User: The target is a Streptomyces SsgA family sporulation/cell division regulator.

Target sequence: MTTVRAQTQLELLDDGHPRPRPVPTTFTYRSDDPYAVRVTFGERVGTQVEWTFARELLIEGLRRSSGTGDVTVHRAEAPPGQEGPTSVRITLSSPQGRAILAMRPIDLEIFLEQTRAVVVYGSEHLHMRIPWERLTEELWWHPNPHR

Starting binder: MSKRELAEKFIAYYFSGISEDVFDRLFERVKEKHGYDEDSFDSVDDLKEFFEKFYSEAIYYYPR

Computed backbone of the complex, before any changes:
Amino acid sequence: MTTVRAQTQLELLDDGHPRPRPVPTTFTYRSDDPYAVRVTFGERVGTQVEWTFARELLIEGLRRSSGTGDVTVHRAEAPPGQEGPTSVRITLSSPQGRAILAMRPIDLEIFLEQTRAVVVYGSEHLHMRIPWERLTEELWWHPNPHR
Amino acid sequence: MSKRELAEKFIAYYFSGISEDVFDRLFERVKEKHGYDEDSFDSVDDLKEFFEKFYSEAIYYYPR
Repeated sequence: MTTVRAQTQLELLDDGHPRPRPVPTTFTYRSDDPYAVRVTFGERVGTQVEWTFARELLIEGLRRSSGTGDVTVHRAEAPPGQEGPTSVRITLSSPQGRAILAMRPIDLEIFLEQTRAVVVYGSEHLHMRIPWERLTEELWWHPNPHR
Repeated sequence: MSKRELAEKFIAYYFSGISEDVFDRLFERVKEKHGYDEDSFDSVDDLKEFFEKFYSEAIYYYPR
């Protein structure tokens, strides 16, 4: 099992302030949970917010809008007639509210390339580890002995 | 035990609080996309394959 971690800063948008607020953010990827990425917002233990969602949302979100649920990812261009850096925006929705976080595309690209070096896209099923013995005992399910 | 019943037990283990409507949509999506039916599994490998597909779809649409 290999863990990939990338520490960066995202910008919180639409928080009722005229200026975006920087949020320390850690991206974590584990090769034994190869479909998922963990994103942790905040520096302090006990006040951090954590979201776990599909790596594929981030991969797709670099190229085009991705997601149809609580997590969406897309590239954002500067408004017409204005100059400005391209960003990747991650929208997180929950019953408590909605947050939009922006990051530099290069930071996301670097993280995803590090994850790809550990688990090639499309090979996730070869790396996934599920505690089958514990689950089958808890479910009282046993395979047919004749298999 | 049917693939549906097994999926329900695994989901309750990993994704507490998922609604019946969300579960139904996920189950039908996995079935359609990956060609599964509601017959029981014949082996542990069949169960593992279904759960991996289900988890990959679940985490894409319904983060935890």

The structures and outcomes discussed here are a model's predictions, plausible but untested by experiment.

The first candidate combines E52M and Y60H. Binder E52 touches target M128, while Y60 lies against target A54, E56 and L57 and hydrogen-bonds to E60. Can it out-bind the starting design?

Expert: No, a tie is predicted, so the start remains the working design. M52 adds target H125, while H60 hydrogen-bonds to target E56 but loses L57 and E60. Gains and losses may cancel.

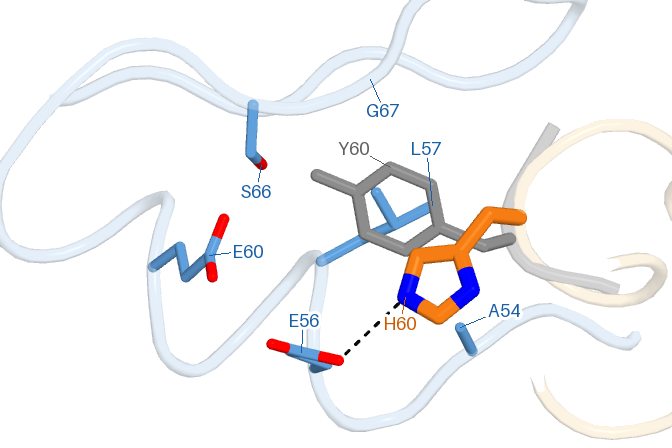
Y60H near target A54, E56, L57 and E60, with the old side chain gray, the new orange and target residues blue. Each close-up shows one of several predicted models, with close polar atoms joined by dashes; the text goes by what most predictions agree on, which may be fewer bonds.

User: Binder K48 rests on target W132, and Y55 hydrogen-bonds to target D33 beside Y35 and M128. Does K48Y with Y55W improve recognition?

Expert: No, predicted recognition worsens. The model cannot place this candidate reliably, so its contacts are unknown. Added bulk may be responsible, but neither mutation can be singled out.

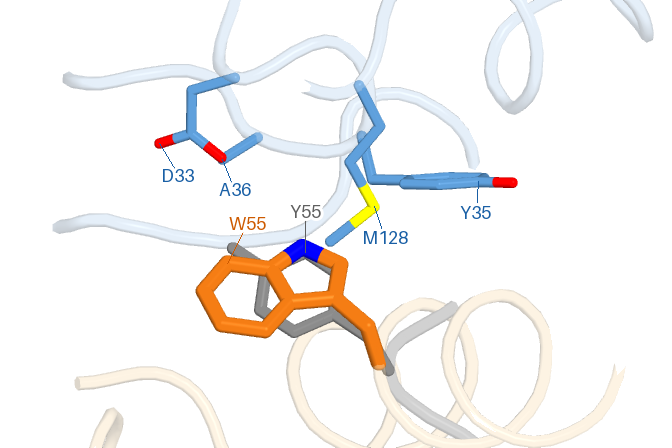
Y55W near target D33, Y35 and M128.

User: Evaluate I59Y. Binder I59 contacts target T52, F53 and A54, forming a backbone hydrogen bond with A54.

Expert: Predicted affinity is essentially unchanged. Tyrosine keeps those contacts and adds target A36. The backbone bond needs no particular side chain, which may explain the tolerance.

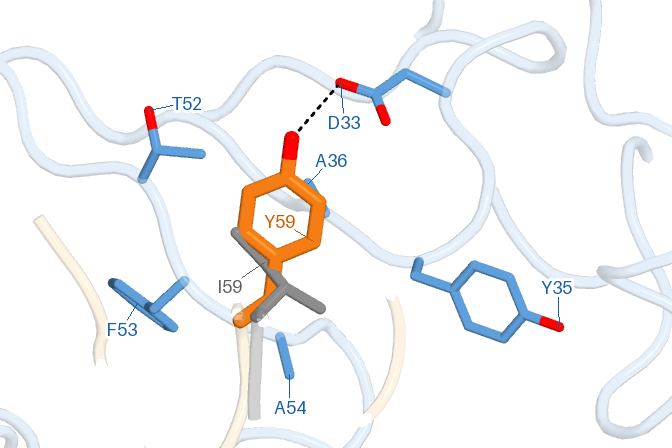
I59Y near target A36, T52, F53 and A54.

User: Binder Y13 meets target L135 and E138, and Y14 grazes target I130, P131 and L135. Should Y13F with Y14K bind worse than the working design?

Expert: No, it should bind about equally in the model. F13 extends to target P131 and R134, while K14 finds no lasting partner. Position 13's hydroxyl seems dispensable here.

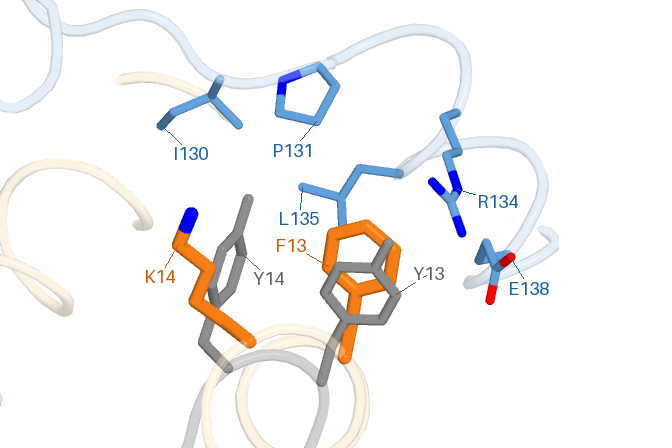
Y13F and Y14K near target P131, R134, L135 and E138.

User: Binder F10, in the first helix, sits against target W132 and L135. Is F10V beneficial?

Expert: Yes, the predicted benefit is large, and this becomes the working design. Valine makes no consistent contact itself, but the binder shifts: its L6 and K9 reach target L135, and Y13 reaches R134. Removing the bulky ring probably lets the helix settle more favorably.

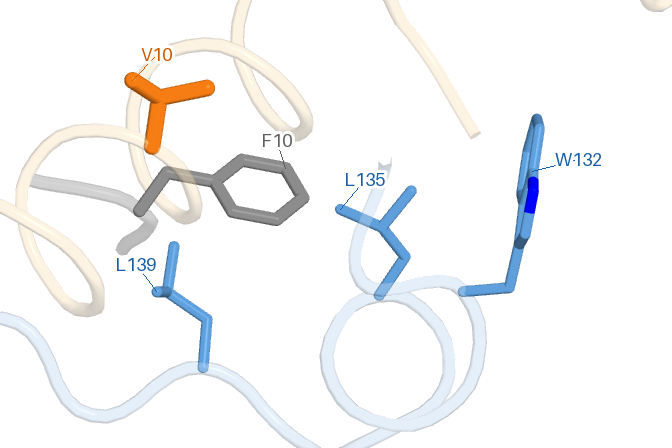
F10V near target W132, L135 and L139.

User: Binder S56 touches target Y35. Can S56R out-bind the working design?

Expert: No, it is predicted to fall short. Arginine keeps Y35 and forms a salt bridge with target E56, but the binder moves, breaking the bridge from its R64 to target D33 and pulling K9 off target L135. The new pairing apparently costs more than it brings.

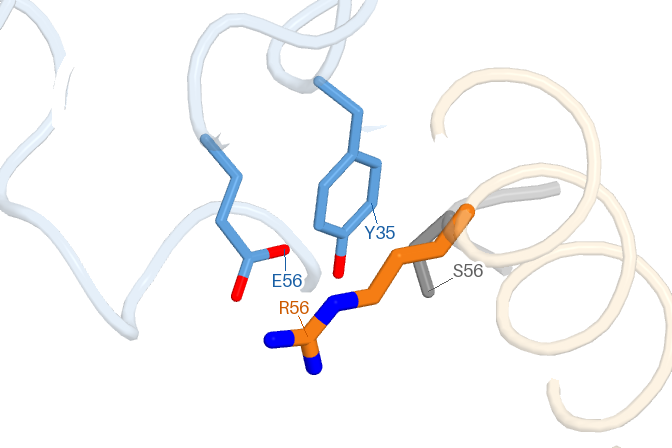
S56R near target Y35 and E56.

User: Binder E8 only brushes target W141. Does E8K improve recognition?

Expert: No, predicted recognition is far worse. Lysine finds no stable partner, and the binder shifts, its L6 and K9 leaving target L135. Position 8's own contacts do not explain this.

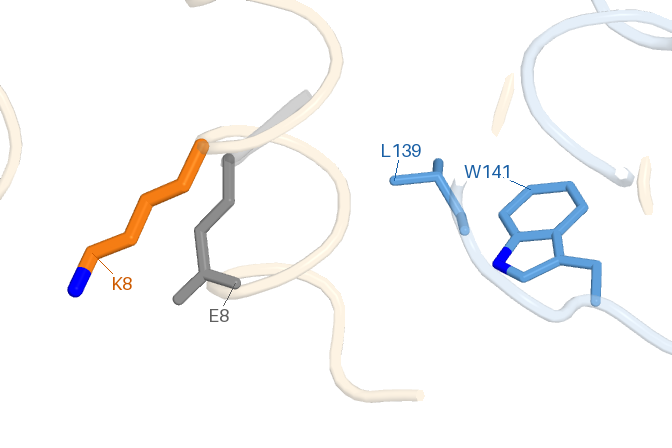
E8K near target L139 and W141.

User: Evaluate K9G, given that binder K9 lies against target L135.

Expert: Predicted affinity drops sharply. Glycine merely grazes target L139, and binder L6 also loses L135 as the pose changes. Glycine removes lysine's greasy stem and tends to loosen helices, so both effects may contribute.

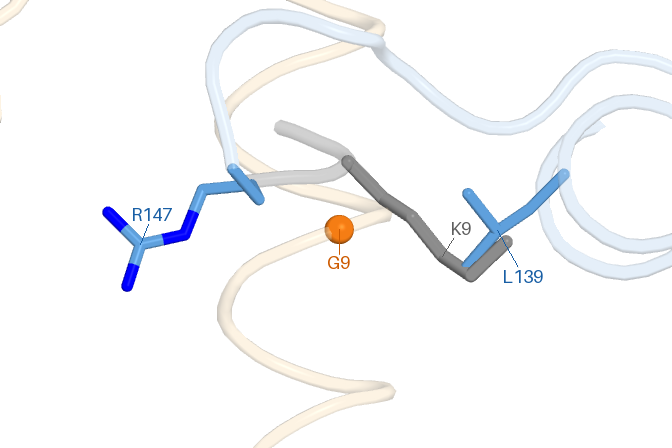
K9G near target L139 and R147, with the old binder laid onto the new pose.

User: Binder A12 has no regular target contact. Should A12M bind worse than the working design?

Expert: Yes, far worse by prediction. Methionine gains no partner, yet the binder moves and its L6 and K9 again leave target L135. The contacts do not reveal why.

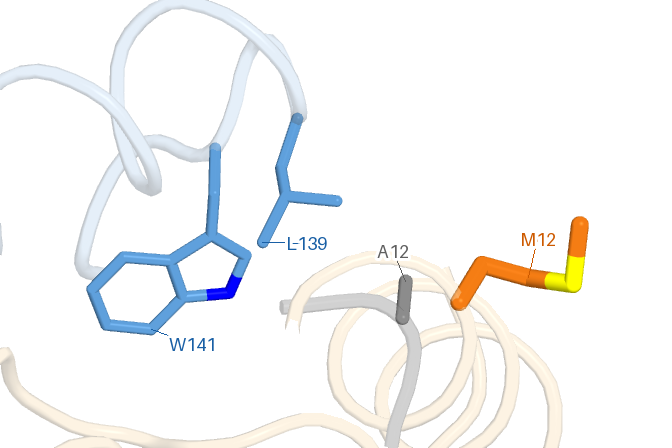
A12M near target L139 and W141.

User: Binder L6 nestles against target L135. Is L6M beneficial?

Expert: No, it is predicted to be strongly detrimental. Methionine meets target L139 and W140 instead, and in the shifted pose binder K9 loses L135 too. Leucine's branched shape probably matters beyond hydrophobicity alone.

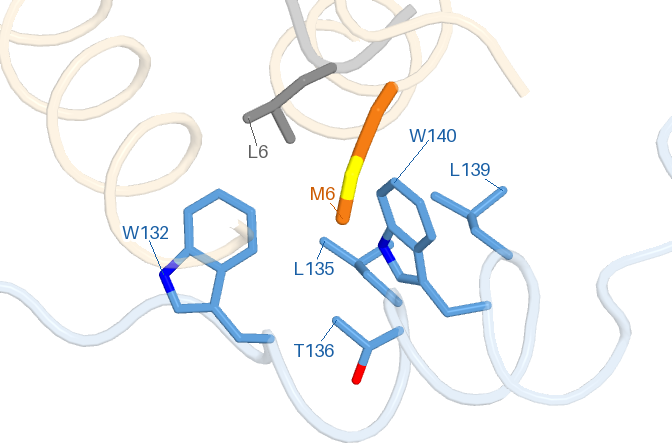
L6M near target L135, L139 and W140, with the old binder laid onto the new pose.

User: Binder F51, in the third helix, now contacts target M128, I130, P131 and L135. Can F51I out-bind the working design?

Expert: Yes, it is predicted to, and it becomes the working design. Isoleucine fits against target I130, W132 and L135. Binder Y14 gains target M128 and K48 hydrogen-bonds to the backbone of target H125, although L6 loses L135. A smaller hydrophobic side chain seems to seat better in this nonpolar patch.

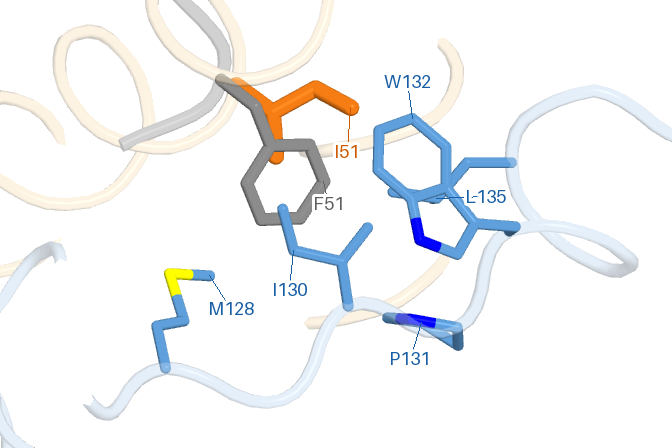
F51I near target M128, I130, W132 and L135.

User: Binder V44 makes only glancing contact with target W132. Does V44L improve recognition?

Expert: No, predicted recognition is unaffected. Leucine stays just as distant, suggesting a peripheral position.

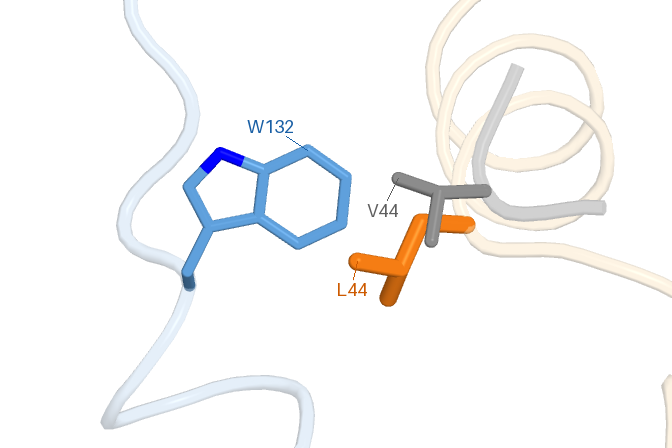
V44L near target W132.

User: Evaluate K9G in this working design, where binder K9 touches target L135 and forms a salt bridge with E138.

Expert: Predicted affinity again falls steeply. Glycine loses the bridge and scarcely reaches L135. Lost packing, lost charge or a looser helix could each be responsible.

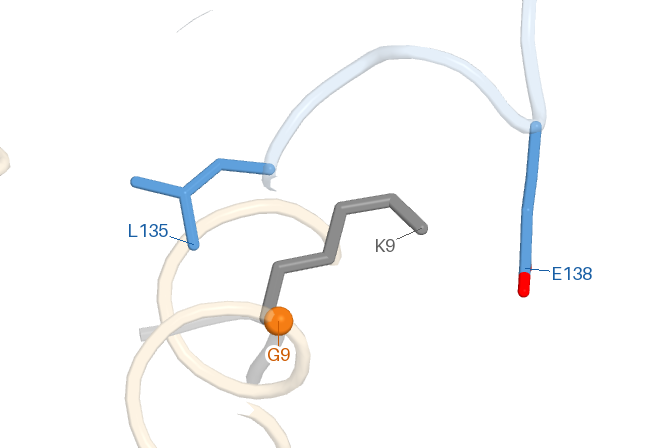
K9G near target L135 and E138.

User: Binder K48 contacts target I130 and W132 and hydrogen-bonds to H125's backbone, while E52 touches target H125, M128 and I130. Should K48T with E52N bind worse?

Expert: No, it is predicted to bind better, and both mutations enter the working design. T48 keeps only I130, while N52 touches H125 and hydrogen-bonds to target Y35. Shorter, neutral side chains may suit this partly nonpolar surface, though neither mutation can claim the gain alone.

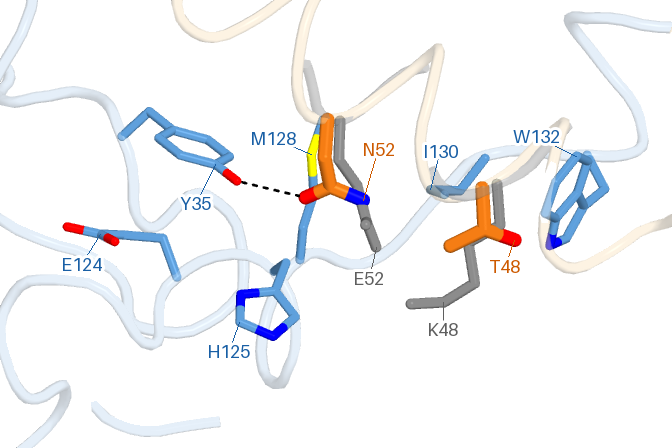
K48T and E52N near target Y35, H125, M128 and I130.

User: Binder L6 is back against target L135. Is L6E beneficial?

Expert: No, the model predicts a large loss. Glutamate gives up L135 and only skims target L139, and binder R64 loses its bridge to target D33. A charge suits this greasy spot poorly, but since methionine also fares badly, losing leucine's fit is the likelier common cause.

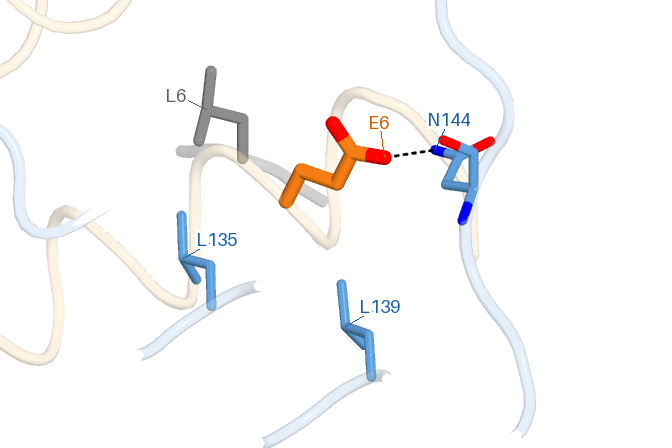
L6E near target L135 and L139.

User: Binder K9 still touches target L135 and pairs with E138. Can K9Q out-bind the working design?

Expert: No, they tie in the prediction, so lysine stays. Glutamine keeps L135 without the salt bridge. Set beside glycine, this suggests that a helix-friendly side chain reaching L135 matters more than charge.

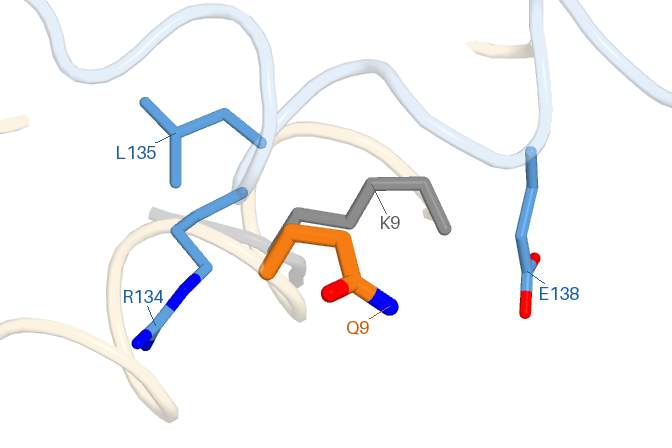
K9Q near target L135 and E138.

User: Which design is best overall?

Expert: The one carrying F10V, K48T, F51I and E52N, which has a confidently modelled interface and is predicted to bind far better than the start.

Final sequence: MSKRELAEKVIAYYFSGISEDVFDRLFERVKEKHGYDEDSFDSVDDLTEFINKFYSEAIYYYPR

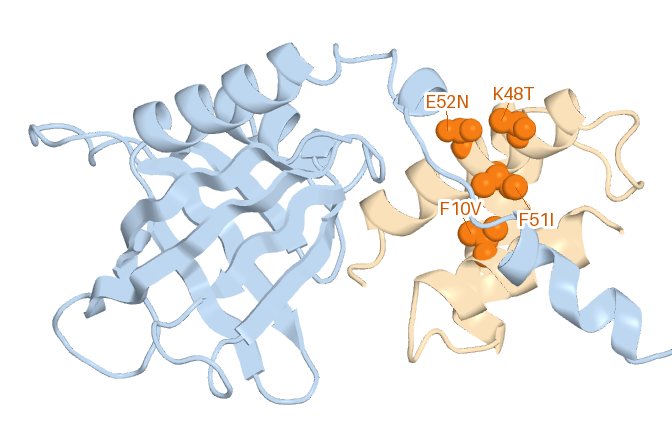
The final complex, target pale blue and binder pale orange, with side chains that differ from the start as orange spheres.

User: What does this target want from a binder?

Expert: The predictions favor close, modestly sized packing around target I130, W132 and L135. On the binder, that means leucine at 6, lysine or glutamine at 9, and valine at 10 and isoleucine at 51 in place of phenylalanines. Short, neutral T48 and N52 are favored as a pair.

Further along, binder Y55 and R64 engage target D33, I59 bonds to target A54's backbone, and Y60 bonds to target E60. Position 59 also tolerates tyrosine.

The predictions disfavor glycine at 9, methionine or glutamate at 6, arginine at 56, and K48Y with Y55W. They also disfavor E8K and A12M, which barely involve the target directly yet move binder L6 and K9 off target L135.